The binder covers a surface of a phage tail protein where a few strands lie among loops and short helical stretches. The patch mixes exposed nonpolar side chains with acidic groups and accessible backbone.

Target sequence: MATDIFSSVGTTVSVSATAPATYDASGFAALTWTQCAEISDLPSFGTEAALATHTPLKTGVVAKRRGSLNYGSVGLTMAYSDVDAGAAILRTAGDAAAGVNSFISFRVTLKNGDIQYFQGQVMSFKTTVGNADGITMIECAVELDGSIVKVG

The starting design is a 94-residue minibinder: HHDDEERRRRFRRNAPAIVAAALAAAGPLFAARGLDDLRDAFRDFLRDMLEDLDEYEDEREAVRLIYRFLRRRLGEEVQFEMMREVQRRWRRAQ

Computed backbone of the complex, before any changes:
């Protein structure tokens, strides 16, 4: 069984392939949420959301994105798991052919229990094999496509 | 290499349906708001996209730029409304 691997005080991430009926807390809360159980690296949302164009330099070869606007981005790093249903949703959305299906709803539950909701476009879903440890990792890049809705 | 060629072929196959869904979703919005000039500009943008698909990486980028076109001119709440309608129409056309 996949578990919330972030400690009892850690941040969790859940996703939904369905867009909310209204872009507010009640619309997002009504969605069916699937947790991404194997997330190992998650940037702090409290401060990172304010730095909408800040991309980690290690993953941020500054590729000019098509189009003129960046509303912010989130990099998700997770261990590969073929039973992580949340990761499967992101993998499908990250396929270049996904088109309109590349947009995913996100629910981030912060360490203090506050919730942040947003829509984002999955820009990539890349499998990387670690060097010394040999652990297969997934790097999933998400471009924010709307305001963050905060609860709490 | 081969993955790039396959991606471009797939994109050329899918782009007309994406554009059709975007036009169908945006039409009622433009009509309700009396935005004929914006409708014409949007139609021209989409036509140019289809005529020059090599300028775009894939379906993801095309859709993002379509939504950005709408957001810049109509605001993010309207862009989100359009996203739901484009998704609905595109999924139906599959």
């Amino acid at each position: 069984m996949a578990t919330d691997i972030f400690s009892s005080v850690g941040t969790t991430v859940s996703v939904s392939a369905t867009a909310p009926a209204t872009y507010d807390a009640s619309g997002f809360a009504a969605l069916t949420w699937t947790q991404c159980a194997e997330i190992s690296d998650l940037p702090s949302f409290g401060t990172e959301a304010a730095l909408a164009t800040h991309t980690p330099l290690k993953t941020g070869v500054v590729a000019k994105r098509r189009g003129s606007l960046n509303y912010g981005s989130v990099g998700l790093t997770m261990a590969y798991s073929d039973v992580d249903a949340g990761a499967a949703i992101l993998r499908t959305a990250g396929d270049a052919a996904a088109g309109v299906n590349s947009f995913i709803s996100f629910r981030v539950t912060l360490k203090n229990g506050d919730i942040q909701y947003f829509q984002g476009q999955v820009m990539s879903f890349k499998t990387t094999v670690g060097n010394a440890d040999g652990i297969t990792m997934i790097e999933c890049a998400v471009e924010l496509d709307g305001s963050i809705v905060k609860v709490g | 290499h081969h993955d790039d060629e396959e991606r471009r072929r797939r994109f050329r196959r899918n782009a007309p349906a994406i554009v059709a869904a975007a036009l169908a979703a945006a039409g009622p919005l433009f009509a309700a708001r009396g935005l004929d000039d914006l409708r014409d500009a949007f139609r021209d943008f989409l036509r140019d996209m289809l005529e020059d698909l090599d300028e775009y990486e894939d379906e993801r980028e095309a859709v993002r730029l379509i939504y950005r076109f709408l957001r810049r001119r109509l605001g993010e709440e309207v862009q989100f409304e359009m996203m739901r309608e484009v998704q609905r129409r595109w999924r139906r056309a599959q």

Every structure here comes from a model, and every effect on binding is a prediction from scoring those modelled interfaces, not a measurement. Each step makes one or more substitutions in the binder and compares the result with the baseline, the best design up to that point.

## Step 1: position 83

What does p.Met83Lys do in the binder's fourth helix? The design ranks far higher and becomes the baseline. Methionine rests against target Phe103 and Gln119. Lysine still lies against Phe103, but also hydrogen bonds to Gln119 and forms a salt bridge with target Asp145. The site probably suits a nonpolar stem ending in a positive charge.

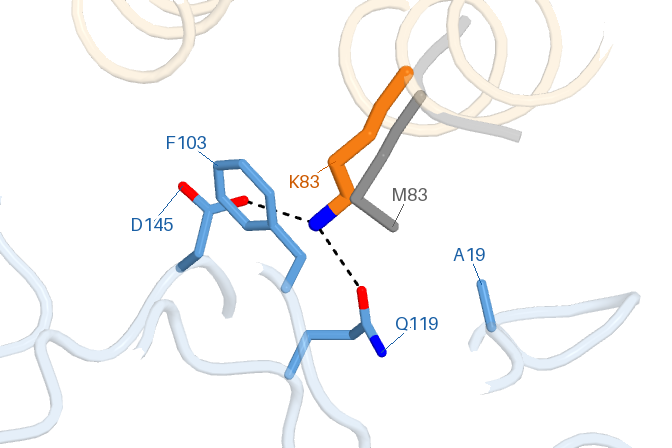
Binder p.Met83Lys is shown with the old side chain in gray, the new one in orange, and target Ala19, Phe103, Gln119 and Asp145 in blue. Dashes in these pictures mark polar contacts in a single prediction; some don't hold up in repeat predictions, and the text doesn't count them.

## Step 2: position 91

How does p.Arg91Lys fare near the end of that helix? It ranks far lower. Arginine hydrogen bonds to target Asn101, which lysine only grazes, and binder Glu76 also loses its bond to target Tyr71. The charge is unchanged, so arginine's reach and broad hydrogen-bonding tip seem to be what matter.

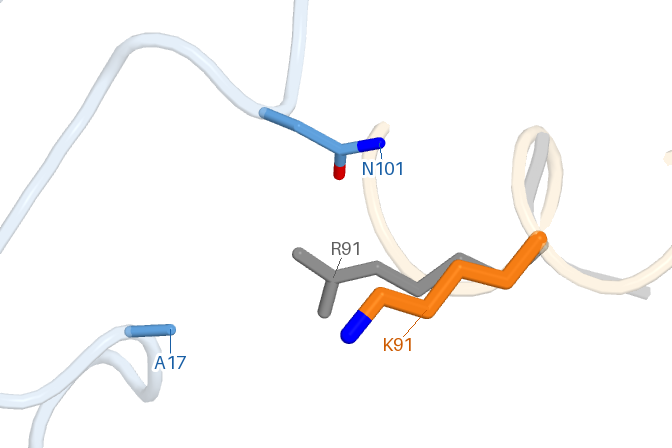
Binder p.Arg91Lys appears with target Ala17 and Asn101.

## Step 3: position 29

What follows from p.Leu29Ile in the first helix? This version ranks higher and is carried forward. Neither side chain makes lasting contact with the target, so the interface offers no explanation. A change in the binder's own packing is one possibility.

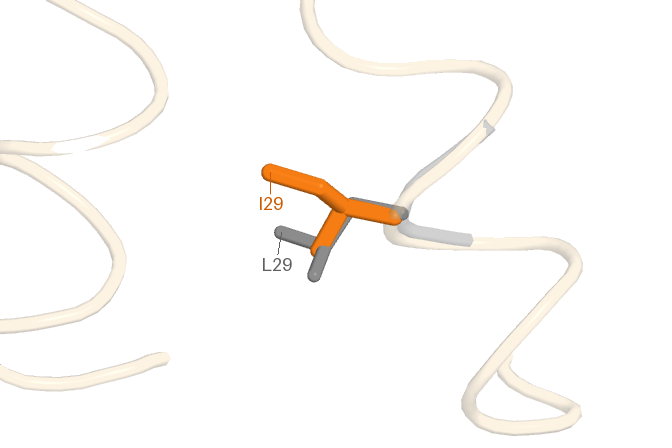
For p.Leu29Ile, the old binder is laid onto the new pose, with no target residue near enough to draw.

## Step 4: positions 69 and 74

Where does p.Phe69Tyr + p.Leu74Val, in the third helix, leave the design? It ranks higher, and both substitutions join the baseline. Neither position holds a steady target contact before or after. The gain is unexplained and cannot be assigned to either substitution alone.

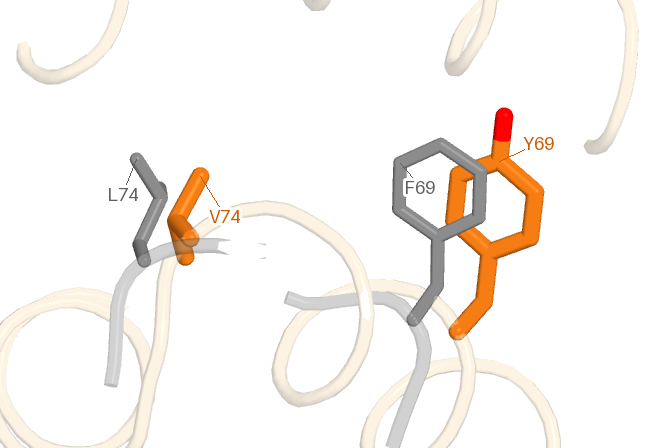
Binder p.Phe69Tyr + p.Leu74Val is shown with no target residue close enough to appear.

## Step 5: positions 67 and 68

What comes of p.Tyr67Val + p.Arg68Phe in the same helix? The pair ranks far lower. Valine, though smaller, still touches target Phe103 as tyrosine does. Phenylalanine gives up arginine's salt bridge with target Glu143 and lies against target Arg66 and Leu69, while binder Arg64 takes over the bridge. Lost aromatic bulk and lost charge could each contribute.

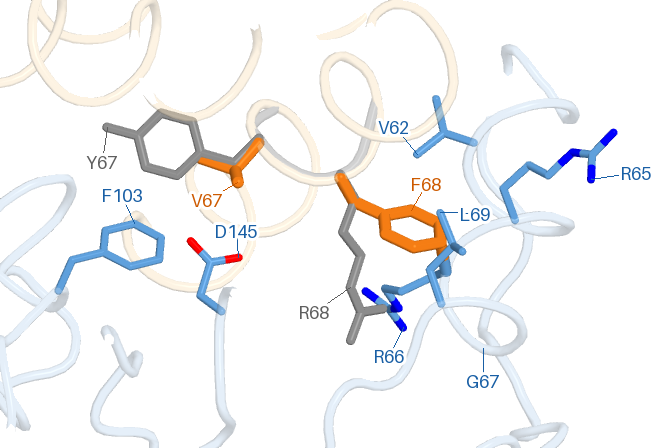
With the old binder overlaid on the new pose, p.Tyr67Val + p.Arg68Phe appears among target residues including Arg66, Leu69 and Phe103.

## Step 6: positions 58 and 67

How does p.Asp58Thr + p.Tyr67Phe compare? It ranks far below the baseline. In the loop before the third helix, aspartate sits against target Ala96, but threonine hardly reaches it. Binder Glu59 and Arg60 also lose their hold on target Ala97 and Ala96, respectively. Phenylalanine keeps the contact with target Phe103. The loosened loop may be responsible, though tyrosine's missing hydroxyl could matter too.

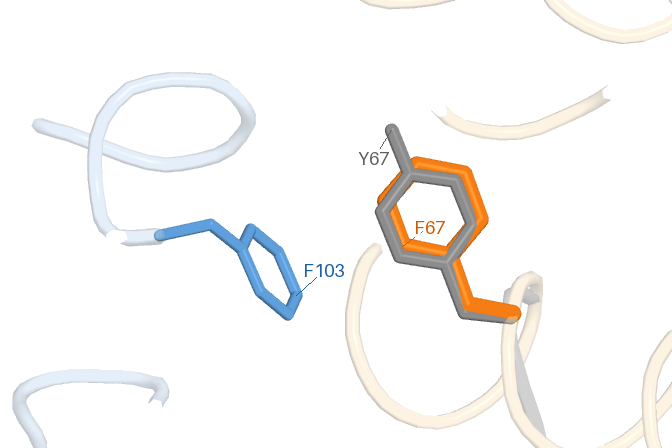
The p.Tyr67Phe substitution is drawn beside target Phe103, with the old binder laid onto the new pose.

## Step 7: position 64

What is the effect of p.Arg64His in the third helix? The design ranks lower. Arginine lies against target Gln121, whereas histidine hydrogen bonds to it, and binder Arg60 slips off target Ser102. The new bond apparently does not repay the loss of a long, charged side chain near target Glu143.

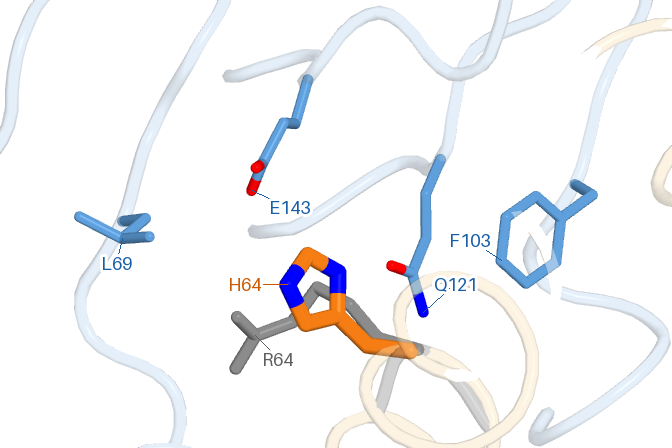
Binder p.Arg64His appears with target Leu69, Phe103, Gln121 and Glu143, the old binder overlaid on the new pose.

## Step 8: positions 67 and 83

What happens with p.Tyr67Phe + p.Lys83Leu? The result ranks far lower. Both new side chains still meet target Phe103, but leucine cannot make lysine's polar links to target Gln119 and Asp145. The binder shifts, and its Phe80 leaves target Ala19 and Pro20. Losing the amine is a plausible cause, although this pair does not isolate it.

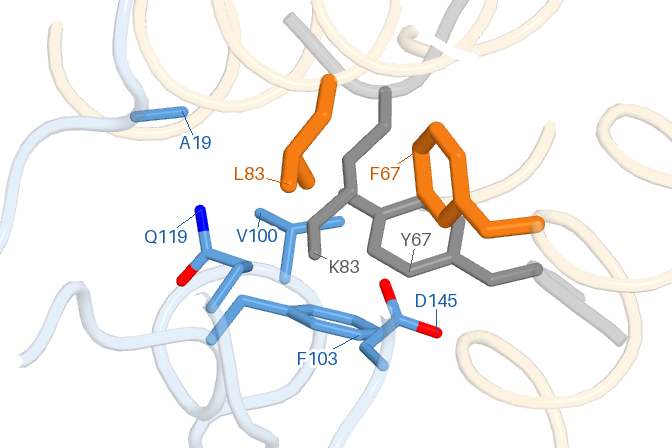
Binder p.Tyr67Phe + p.Lys83Leu is shown with target residues including Phe103, Gln119 and Asp145.

## Step 9: position 60

How does the design respond to p.Arg60His, early in the third helix? It ranks lower. Arginine hydrogen bonds to the backbone of target Gly94 and Met123 and nestles against Ala96, Ser102, Gln121 and Met123. Histidine bonds to the backbone of target Ala93, Asp95 and Val122 instead and loses Met123, while binder Arg91 releases target Asn101. Arginine's length and charge probably suit these backbone carbonyls better.

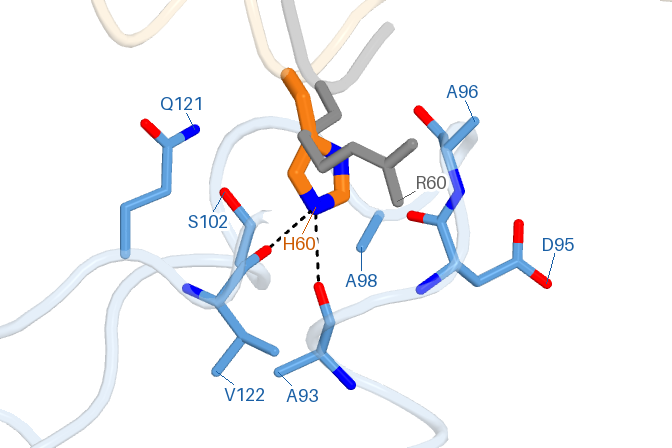
Binder p.Arg60His is drawn among target residues including Ala93, Asp95, Ala96, Gln121 and Val122.

## Step 10: positions 63 and 84

What does p.Val63Asn + p.Arg84Val bring? It ranks far lower, and the model cannot place the binder reliably, so the new contacts are unknown. In the baseline, Val63 on the third helix fits against target Gly99, Val100 and Phe103, while Arg84 on the fourth touches target Ala21 and bonds to its backbone. Putting a polar amide on that nonpolar patch could be costly, as could removing the backbone bond.

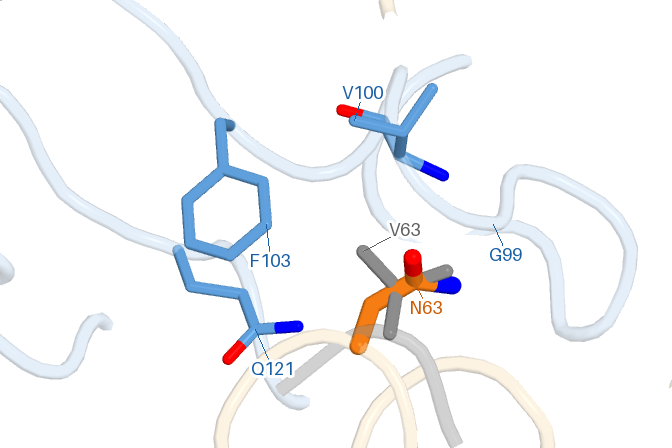
The p.Val63Asn substitution is shown with target Gly99, Val100, Phe103 and Gln121.

## Step 11: position 83

Where does p.Lys83Met, restoring the starting residue, place the design? It ranks far lower. Methionine lies against target Phe103 and Gln119, without the hydrogen bond to Gln119 or the salt bridge to target Asp145. This single substitution mirrors step 1 and supports the inference that lysine's charged tip earns its place.

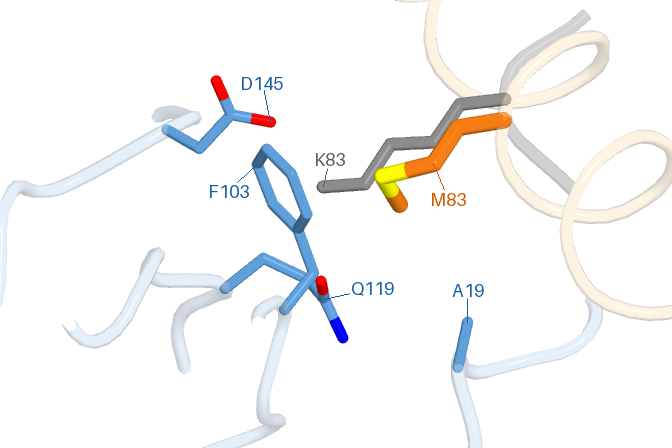
Binder p.Lys83Met appears with target Ala19, Phe103, Gln119 and Asp145.

## Step 12: position 80

What results from p.Phe80Met in the fourth helix? This design ranks lower. The ring spans target Ala19, Pro20, Tyr23 and Gln119, whereas methionine here keeps only Tyr23 and Gln119. Contacts with target Ala96 and Ala97 also loosen. A broad, rigid ring may fill the site better than a flexible chain.

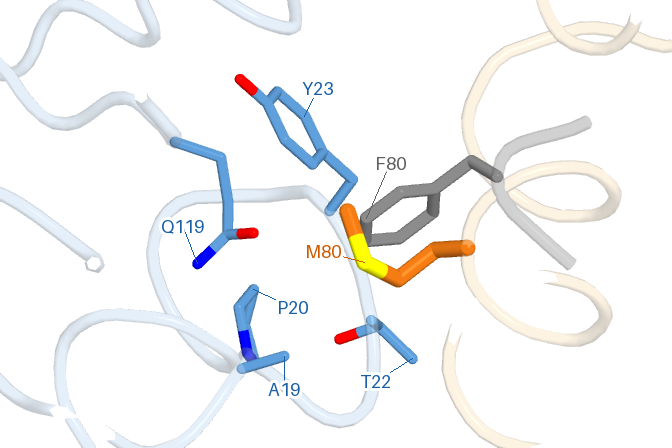
Binder p.Phe80Met is drawn with target Ala19, Pro20, Thr22, Tyr23 and Gln119.

## Step 13: positions 71 and 80

How does p.Arg71His + p.Phe80Met turn out? Together they rank far lower. Arginine, on the third helix, leans on target Tyr71 and forms a salt bridge with target Asp145; histidine merely brushes target Asp145 and Gly146. Methionine keeps all of phenylalanine's partners this time, so any cost there may lie in the quality of fit. The drop exceeds that of p.Phe80Met alone, suggesting that histidine adds a penalty.

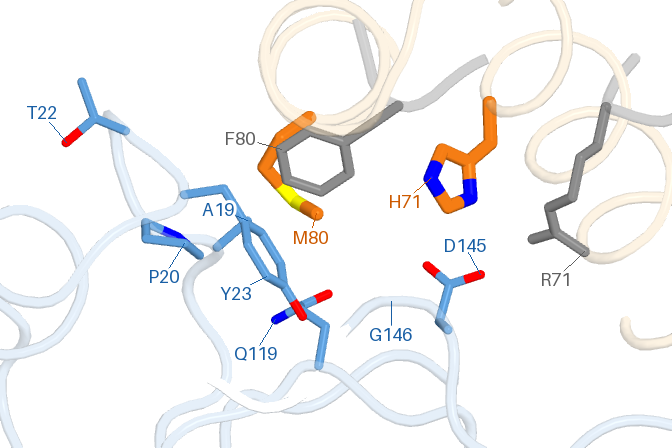
Binder p.Arg71His + p.Phe80Met appears with target residues including Pro20, Tyr23, Gln119, Asp145 and Gly146.

## Step 14: position 76

What does p.Glu76Arg do at the start of the fourth helix? The design ranks far lower. Glutamate rests on target Tyr71 and hydrogen bonds to it, whereas arginine only skims target Gly146 and Ser147. The charge reversal removes a hydrogen-bond acceptor and may also bring repulsion from the binder's nearby basic residues.

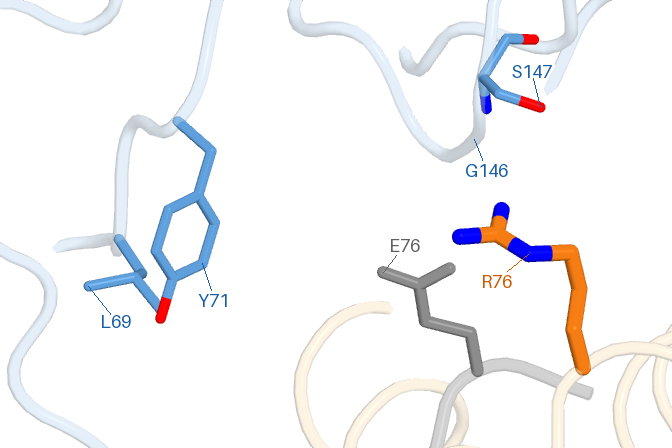
Binder p.Glu76Arg is shown with target Leu69, Tyr71, Gly146 and Ser147.

## Step 15: position 71

How does p.Arg71Leu measure up? It ranks lower. Leucine loses the salt bridge with target Asp145 and makes only glancing contact with target Tyr71. Binder Lys83 gains a bond to the Asp145 backbone but leaves target Phe103. As with histidine, a shorter side chain lacking a firm positive charge seems unable to serve both of arginine's partners.

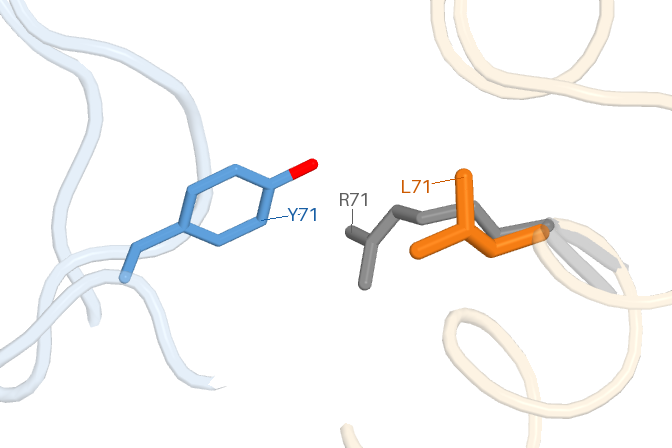
Binder p.Arg71Leu appears beside target Tyr71, with the old binder laid onto the new pose.

## The resulting design

The best design is the baseline from step 4, carrying p.Leu29Ile + p.Phe69Tyr + p.Leu74Val + p.Met83Lys. It ranks far higher than the start, and its interface is predicted with confidence.

Final sequence: HHDDEERRRRFRRNAPAIVAAALAAAGPIFAARGLDDLRDAFRDFLRDMLEDLDEYEDEREAVRLIYRYLRRRVGEEVQFEMKREVQRRWRRAQ

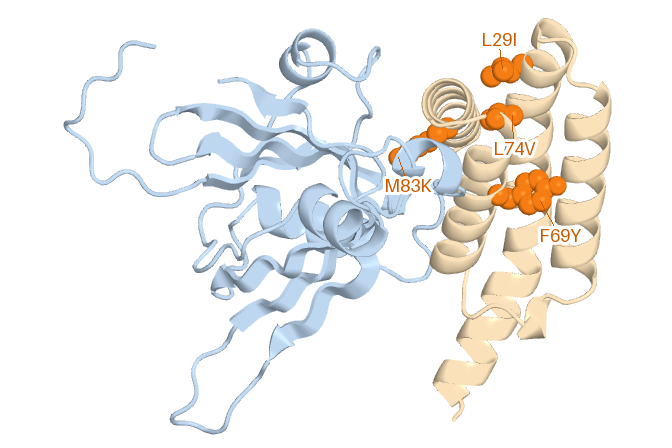
The whole final complex shows the target in pale blue, the binder in pale orange, and side chains that differ from the start as orange spheres.

## What this target wants

The predictions favor long, positively charged side chains around target Asp145: lysine at binder position 83, which also engages target Phe103 and Gln119, and arginine at 71. They also favor arginine at binder position 60 for the target backbone, at 64 beside target Gln121, and at 91 for target Asn101. Binder Glu76 supplies an acceptor for target Tyr71, and Phe80 supplies a ring for the patch around target Pro20 and Tyr23.

Binder Val63, Tyr67, Val86 and Trp90 cover the nonpolar surface at target Val100 and Phe103, while Asp58, Arg68 and Arg84 meet target Ala96, Glu143 and Ala21, respectively. These are sensible to keep, though none is tested alone. Away from the interface, the predictions favor binder Ile29 and the pair Tyr69 and Val74, for reasons the contacts do not reveal.

On this computed evidence, avoid nonpolar residues at binder positions 71 and 83, histidine in place of the interface arginines, lysine at 91, methionine at 80, and a charge reversal at 76.